How do you grip a protein surface made largely of polar side chains? The site in question is mostly helical, with a few hydrophobic residues scattered among serines, glutamines, charged groups and a histidine. Water already suits most of these well, so a binder has to offer something better, through hydrogen bonds, close packing or both.

The target is a putative bacterial pterin-4-alpha-carbinolamine dehydratase: MNPLSRSSCEACSAGSKALSAEQCTALLQQLPGWQLSSTDGMAQLSKTYLFSNFSQALAFSNQVGSISEAQNHHPQLVTEWGKVTVRWWTHALAGLHRNDFIMAARTDDLAQHAEGLKSS

The starting binder is a nanobody: EVKLVESGGGLVQPGGSLRLSCAASGSTSPFLYMGWYRQTPGKQRDLVADIIIFGQTKYGDSVKGRFTISRDNTKNTVYLQMNSLKPEDTAVYYCYGETRIFELYWGQGTQVTVSS

Backbone model:
């Protein structure tokens, strides 16, 4: 069963609490290759995807952008030649929400369809 | 109301071909994903193939090289060309579509039977 990749985001409204470290660790088990990181005290999910060239990396970034706009929840995207780094977090919570884990799983789904993705 | 309607199933001999179609109505924009799952008695639904709105495809291992998925975004329709059919391909084939807001829709299923 793959519940994150088949889950819908909760109504993307304020009012939820940031997940605990234990909750994040448990959810991370469903997200191979994603790492917990911290920037300016805010917990984030981060993964780097490798591609054969810049054009394919940029196309992947735009596909992630498309679902981000539809969900009104936006990641940091760093696109380089042959590489995209994706970071998810909920700024209003200064940390992570279940929606961030759902979006990470959906990012992996897009990658599994992407042209030029290199094996890790 | 969004509806998915499959067509094209039926009985075919081993080695034969079928083309499944699935048209979506009631949606004002194309789905992010469209595709097909299949289910045999006593088993869970397995991915056959899907295609993202951007054109990229994913296939289940057992059908790769034999089946081809395509979509027409202007008609919100997905097609599955099934070649070199085997008795193991006998199943109910379900169309699915998923929107950019992750709303998931299923068709009613169409029977494909591969038998002499």

Residues are numbered sequentially along each chain, with no antibody numbering scheme. All structures and binding effects here are model predictions, and experiments might show something different. Each design makes one or two substitutions in the best binder so far, the incumbent, and is compared with it.

We begin with I101T in the binder's CDR3, where the isoleucine rests against the target's A70. Is it true that this variant binds more poorly than the starting nanobody?

Result: No, predicted binding is comparable, and I101 stays. The threonine trades the A70 contact for a backbone hydrogen bond to the target's Q71, apparently an even exchange.

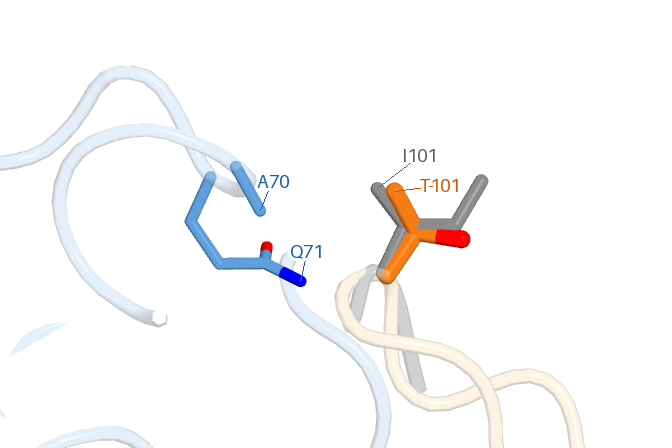
I101T beside the target's A70 and Q71, with the old side chain in gray, the new one in orange and target residues in blue. In every panel, a dashed line is a polar contact in that particular model; the text counts only contacts that most of the models share.

Next door, the binder's R100 hydrogen-bonds to the target's S66, lies against A70 and makes a backbone hydrogen bond to Q71. Does R100M compromise binding?

Result: It strengthens predicted binding, and this design becomes the incumbent. Methionine keeps the backbone bond and settles across the target's S66, I67 and A70. A flexible, uncharged chain probably suits this partly hydrophobic patch better than arginine, whose charge is costly to strip of water.

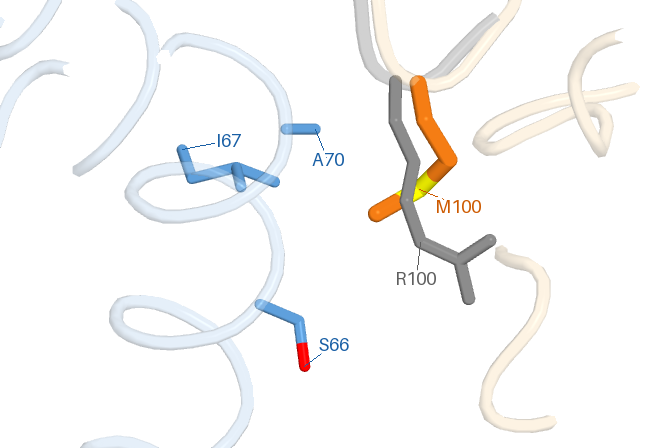
R100M with the target's S66, I67 and A70.

T57, in the binder's CDR2, only grazes the target's H113. Would switching to T57M improve our binder?

Result: No, it is predicted to be a lateral move, and T57 remains. Methionine also just brushes H113, although the binder's D50 now presses against that histidine. Position 57 seems too peripheral to matter much.

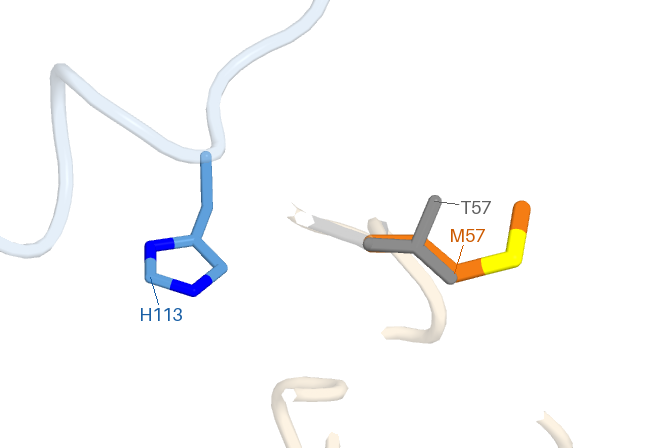
T57M near the target's H113.

F54, also in CDR2, lays its ring on the target's Q63 and S66. Suppose a colleague expects F54Q to bind more poorly. Is that so?

Result: Yes, predicted binding weakens, so F54 stays. Glutamine hardly reaches either residue, and small gains elsewhere, including a hydrogen bond from the binder's Q56 to Q63, do not compensate. Even polar target residues may prefer a broad ring to another polar side chain.

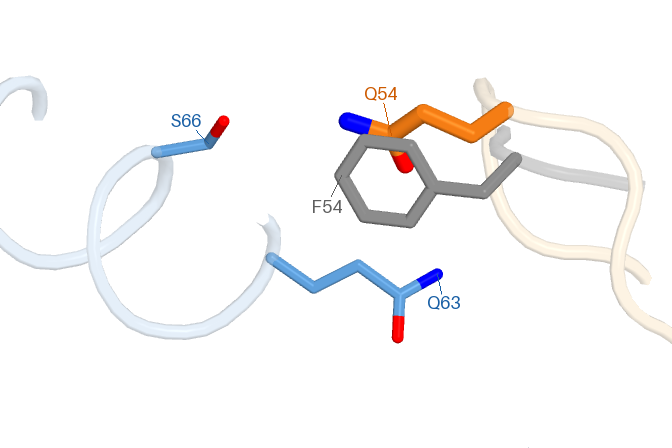
F54Q with the target's Q63 and S66.

In the binder's CDR1, L32 touches the target's I67, and Y33 leans on H113. Do L32P and Y33T together compromise binding?

Result: Yes, predicted binding is far weaker, and the pair is dropped. The variant cannot be placed on the target with confidence, so its contacts are unknown. Both side chains shrink, and proline also constrains the backbone, but we cannot assign the loss to either substitution.

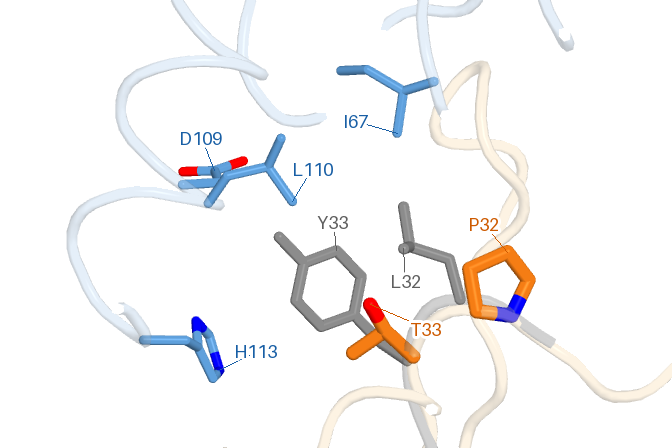
The L32P, Y33T variant laid onto the earlier design's pose, with the target's I67, D109, L110 and H113.

Another design combines Y33R, at that H113 contact, with F102I in CDR3. The binder's F102 nestles among the target's S8, Q71, M103 and R106, and its backbone hydrogen-bonds to S8. Would this pair improve on the incumbent?

Result: No, it is a large predicted setback, and neither is kept. Again there is no reliable binding arrangement to inspect. Removing two aromatic rings may cost too much packing, though their separate roles are unresolved here.

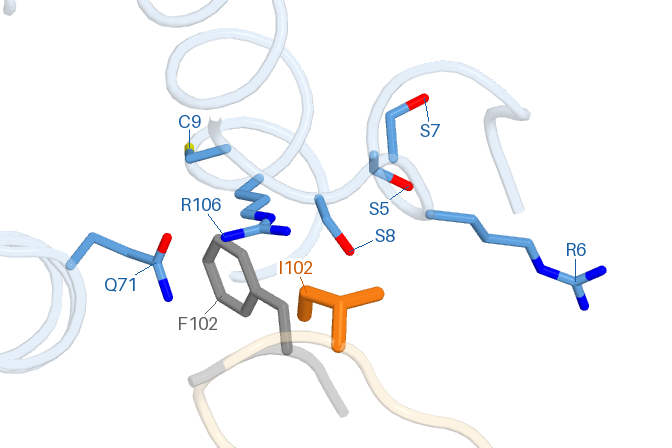
F102I with the target's S5, R6, S7, S8, C9, Q71 and R106.

The binder's K58, in CDR2, hydrogen-bonds to the target's Q112 and sits against H113. Is it true that K58L binds more poorly?

Result: No, it is predicted to bind more strongly and takes over as the incumbent. Leucine gives up the hydrogen bond while keeping the H113 contact. The useful part of lysine may have been its hydrocarbon stem, which leucine mimics without a charge to desolvate.

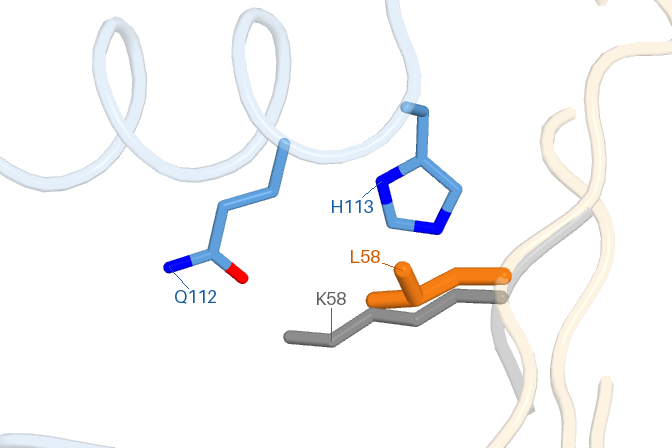
K58L with the target's Q112 and H113.

F54L places an aliphatic side chain where the binder's phenylalanine covers the target's Q63 and S66. Is binding compromised?

Result: Yes, severely in the prediction, and F54 is retained. With no trustworthy pose, the explanation is tentative. Still, both polar glutamine and greasy leucine fall short here, which suggests that the ring's size or flatness matters beyond simple hydrophobicity.

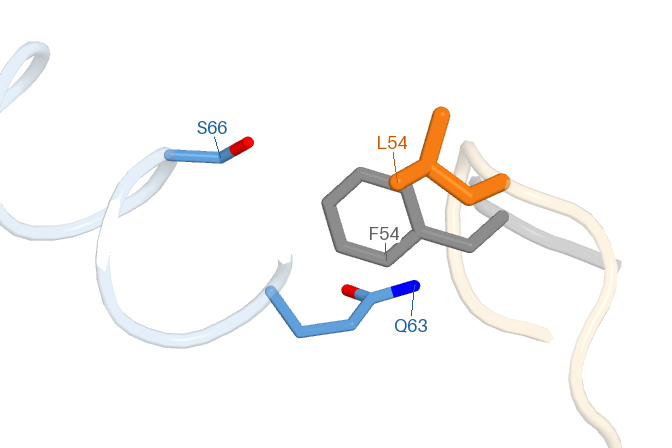
F54L with the target's Q63 and S66.

The binder's I52, in CDR2, contacts the target's H113, while F102 sits among S8, Q71, M103 and R106. Would I52L with F102L give us a better binder?

Result: No, predicted binding falls sharply, and the incumbent stands. L52 keeps H113 and adds the target's L110. L102 holds Q71 and R106 but loses M103 and S8, backbone bond included, and the binder's M100 slips off I67. The lost contacts cluster in CDR3, although this pair alone cannot tell us which substitution is responsible.

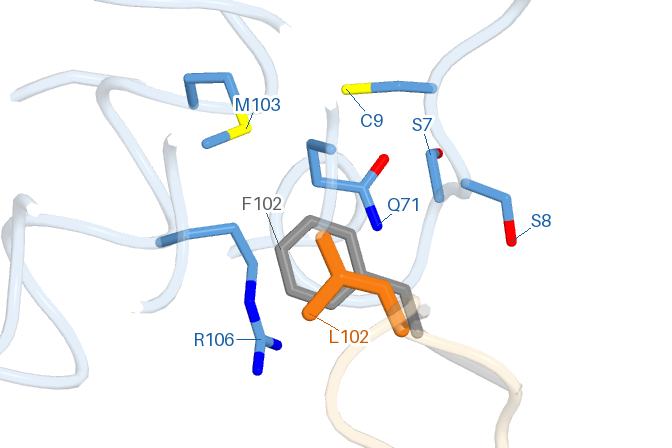
F102L with the target's S7, S8, C9, Q71, M103 and R106.

L32V shortens the CDR1 side chain that meets the target's I67. Should we believe a colleague who says it binds more poorly?

Result: Yes, predicted binding is much weaker, so L32 stays. Valine makes no consistent contact with the target, and the binder's M100 loses I67 as well. Leucine's extra reach probably completes a small hydrophobic cluster with those two residues.

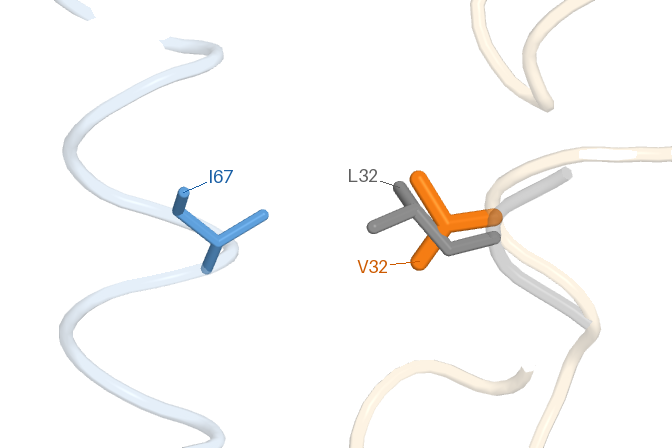
L32V beside the target's I67.

The binder's E98, in CDR3, forms a salt bridge with the target's R106. Does E98N compromise binding?

Result: No, predicted binding is about the same, and E98 remains in the incumbent. Asparagine loses the bridge and merely skims the target's M1. The binder's M100 and F102 lose their backbone hydrogen bonds, and F102 leaves Q71. In return, its L32 reaches L110, Y33 hydrogen-bonds to the backbone of D109, and I101 meets A70. These gains may offset the losses.

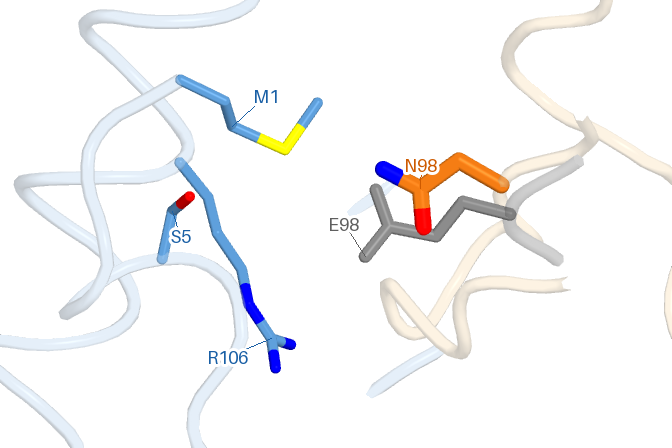
E98N with the target's M1, S5 and R106.

Y33F removes just the hydroxyl from the binder's tyrosine that leans on the target's H113. Would that be an improvement?

Result: No, it is a predicted setback, and Y33 is kept. Phenylalanine still touches H113 and also contacts the target's D109, so the contacts do not explain the loss. Perhaps a hydroxyl is more comfortable next to that acidic residue than a bare ring edge.

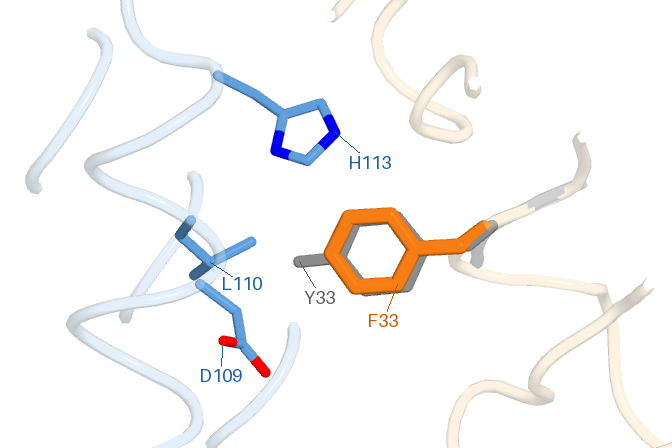
Y33F with the target's D109, L110 and H113.

The binder's Y33 and L58 both rest on the target's H113. Is it true that combining Y33N and L58I makes it bind more poorly?

Result: Yes, far more poorly in the prediction, and both are discarded. N33 scarcely reaches H113, whereas I58 contacts both H113 and Q112. The missing ring is a plausible cause, but a cost from isoleucine's different branching cannot be excluded.

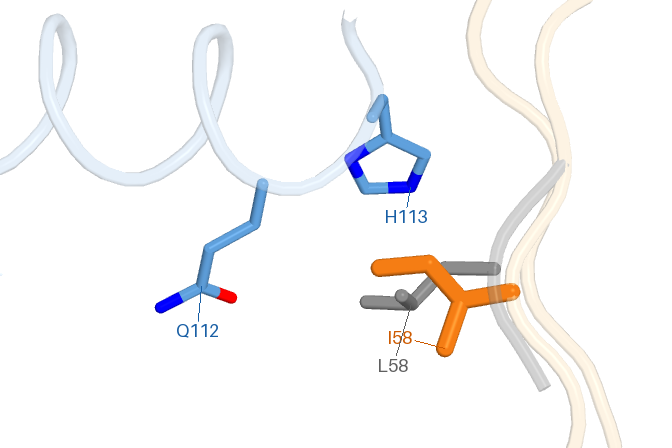
L58I with the target's Q112 and H113.

D50, in the binder's CDR2, both hydrogen-bonds to the target's H113 and presses against it. Does D50T compromise binding?

Result: Yes, predicted binding drops, and D50 stays. Threonine preserves a hydrogen bond but loses the close packing. A charged carboxylate may also be a better partner for histidine than a neutral hydroxyl.

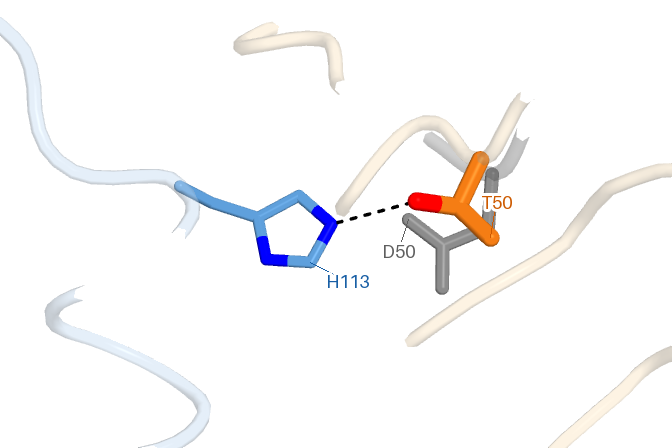
D50T beside the target's H113.

Now comes F102L by itself, replacing the binder's ring among the target's S8, Q71, M103 and R106. Would it improve on the incumbent?

Result: No, the predicted setback is large, and F102 is retained. Leucine again keeps only Q71 and R106. The binder's M100 loses I67 and its backbone bond to Q71, which I101 now makes instead. This substitution is therefore enough to account for a loss like that seen with I52L alongside it. The ring probably both fills its niche and steadies CDR3.

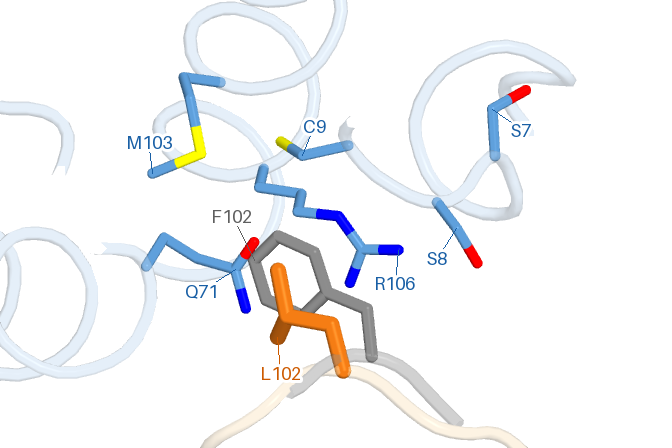
F102L with the target's S7, S8, C9, Q71, M103 and R106.

The binder's Q56, in CDR2, hydrogen-bonds to the target's Q63 and touches H113. Would a colleague be right that Q56N binds more poorly?

Result: No, predicted binding is stronger, making this the new incumbent. Asparagine keeps both interactions and adds a hydrogen bond to the backbone of H113. One carbon shorter, it seems to hold its amide in a better place to bridge the two target residues.

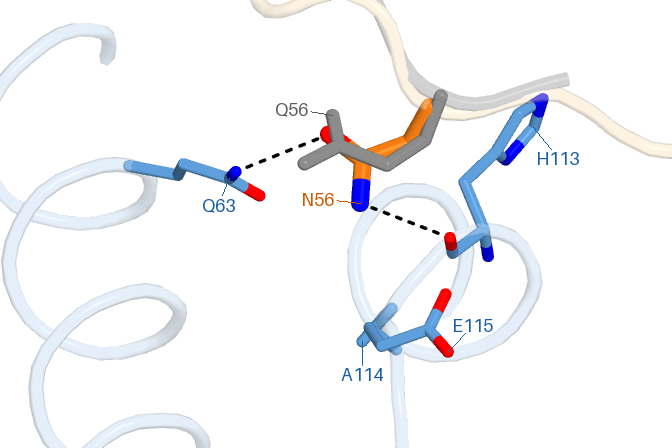
Q56N with the target's Q63, H113, A114 and E115.

F54W enlarges the binder's ring on the target's Q63 and S66, and I101K replaces a side chain that now only brushes S8, A70 and Q71. Does the pair compromise binding?

Result: It strengthens predicted binding, and both are carried forward. Tryptophan still covers Q63 and S66, lysine just grazes Q71, and the binder's L58 loses a contact with Q112. A broader ring would fit the earlier results at position 54, but neither substitution is tested alone, so the gain belongs to the pair.

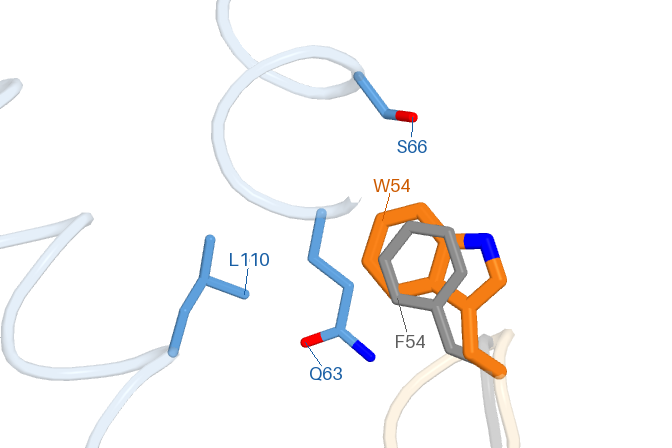
F54W with the target's Q63, S66 and L110.

That incumbent is the best design overall, carrying F54W, Q56N, K58L, R100M and I101K. It is predicted to bind far better than the starting nanobody, with a confidently modelled interface.

Its sequence is: EVKLVESGGGLVQPGGSLRLSCAASGSTSPFLYMGWYRQTPGKQRDLVADIIIWGNTLYGDSVKGRFTISRDNTKNTVYLQMNSLKPEDTAVYYCYGETMKFELYWGQGTQVTVSS

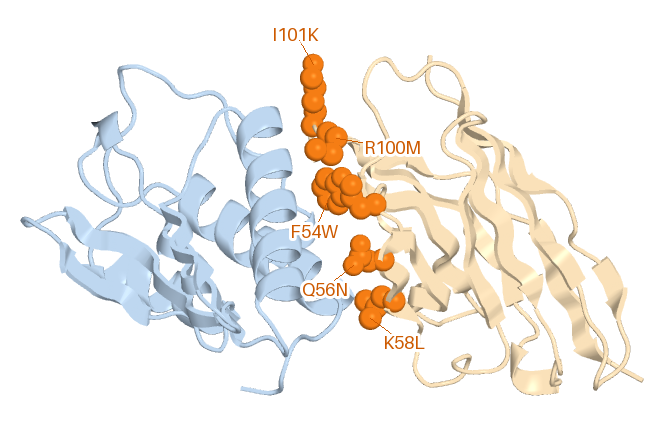
The final complex, with the target in pale blue, the binder in pale orange and side chains that differ from the start as orange spheres.

So what does this target want? The predictions favor well-fitted packing, supported by carefully placed hydrogen bonds. On the binder, that means phenylalanine at 102 against the target's C9, Q71, M103 and R106, and a large aromatic at 54 over Q63 and S66. Around the target's I67, they favor leucine at 32 and methionine at 100.

The target's H113 is the other hub, best served by the binder's tyrosine at 33, aspartate at 50, asparagine at 56 and leucine at 58, with I52 alongside. The framework's Y37 hydrogen-bonds to the target's R6 but is never varied. Positions 57 and 101 look more forgiving, and the salt bridge from E98 appears replaceable.

The predictions argue against giving up the rings at 54 and 102, shortening L32, removing the hydroxyl of Y33 or replacing D50 with threonine. They also disfavor the long, positively charged side chains at 58 and 100, where a hydrophobic residue does better even at the price of a hydrogen bond.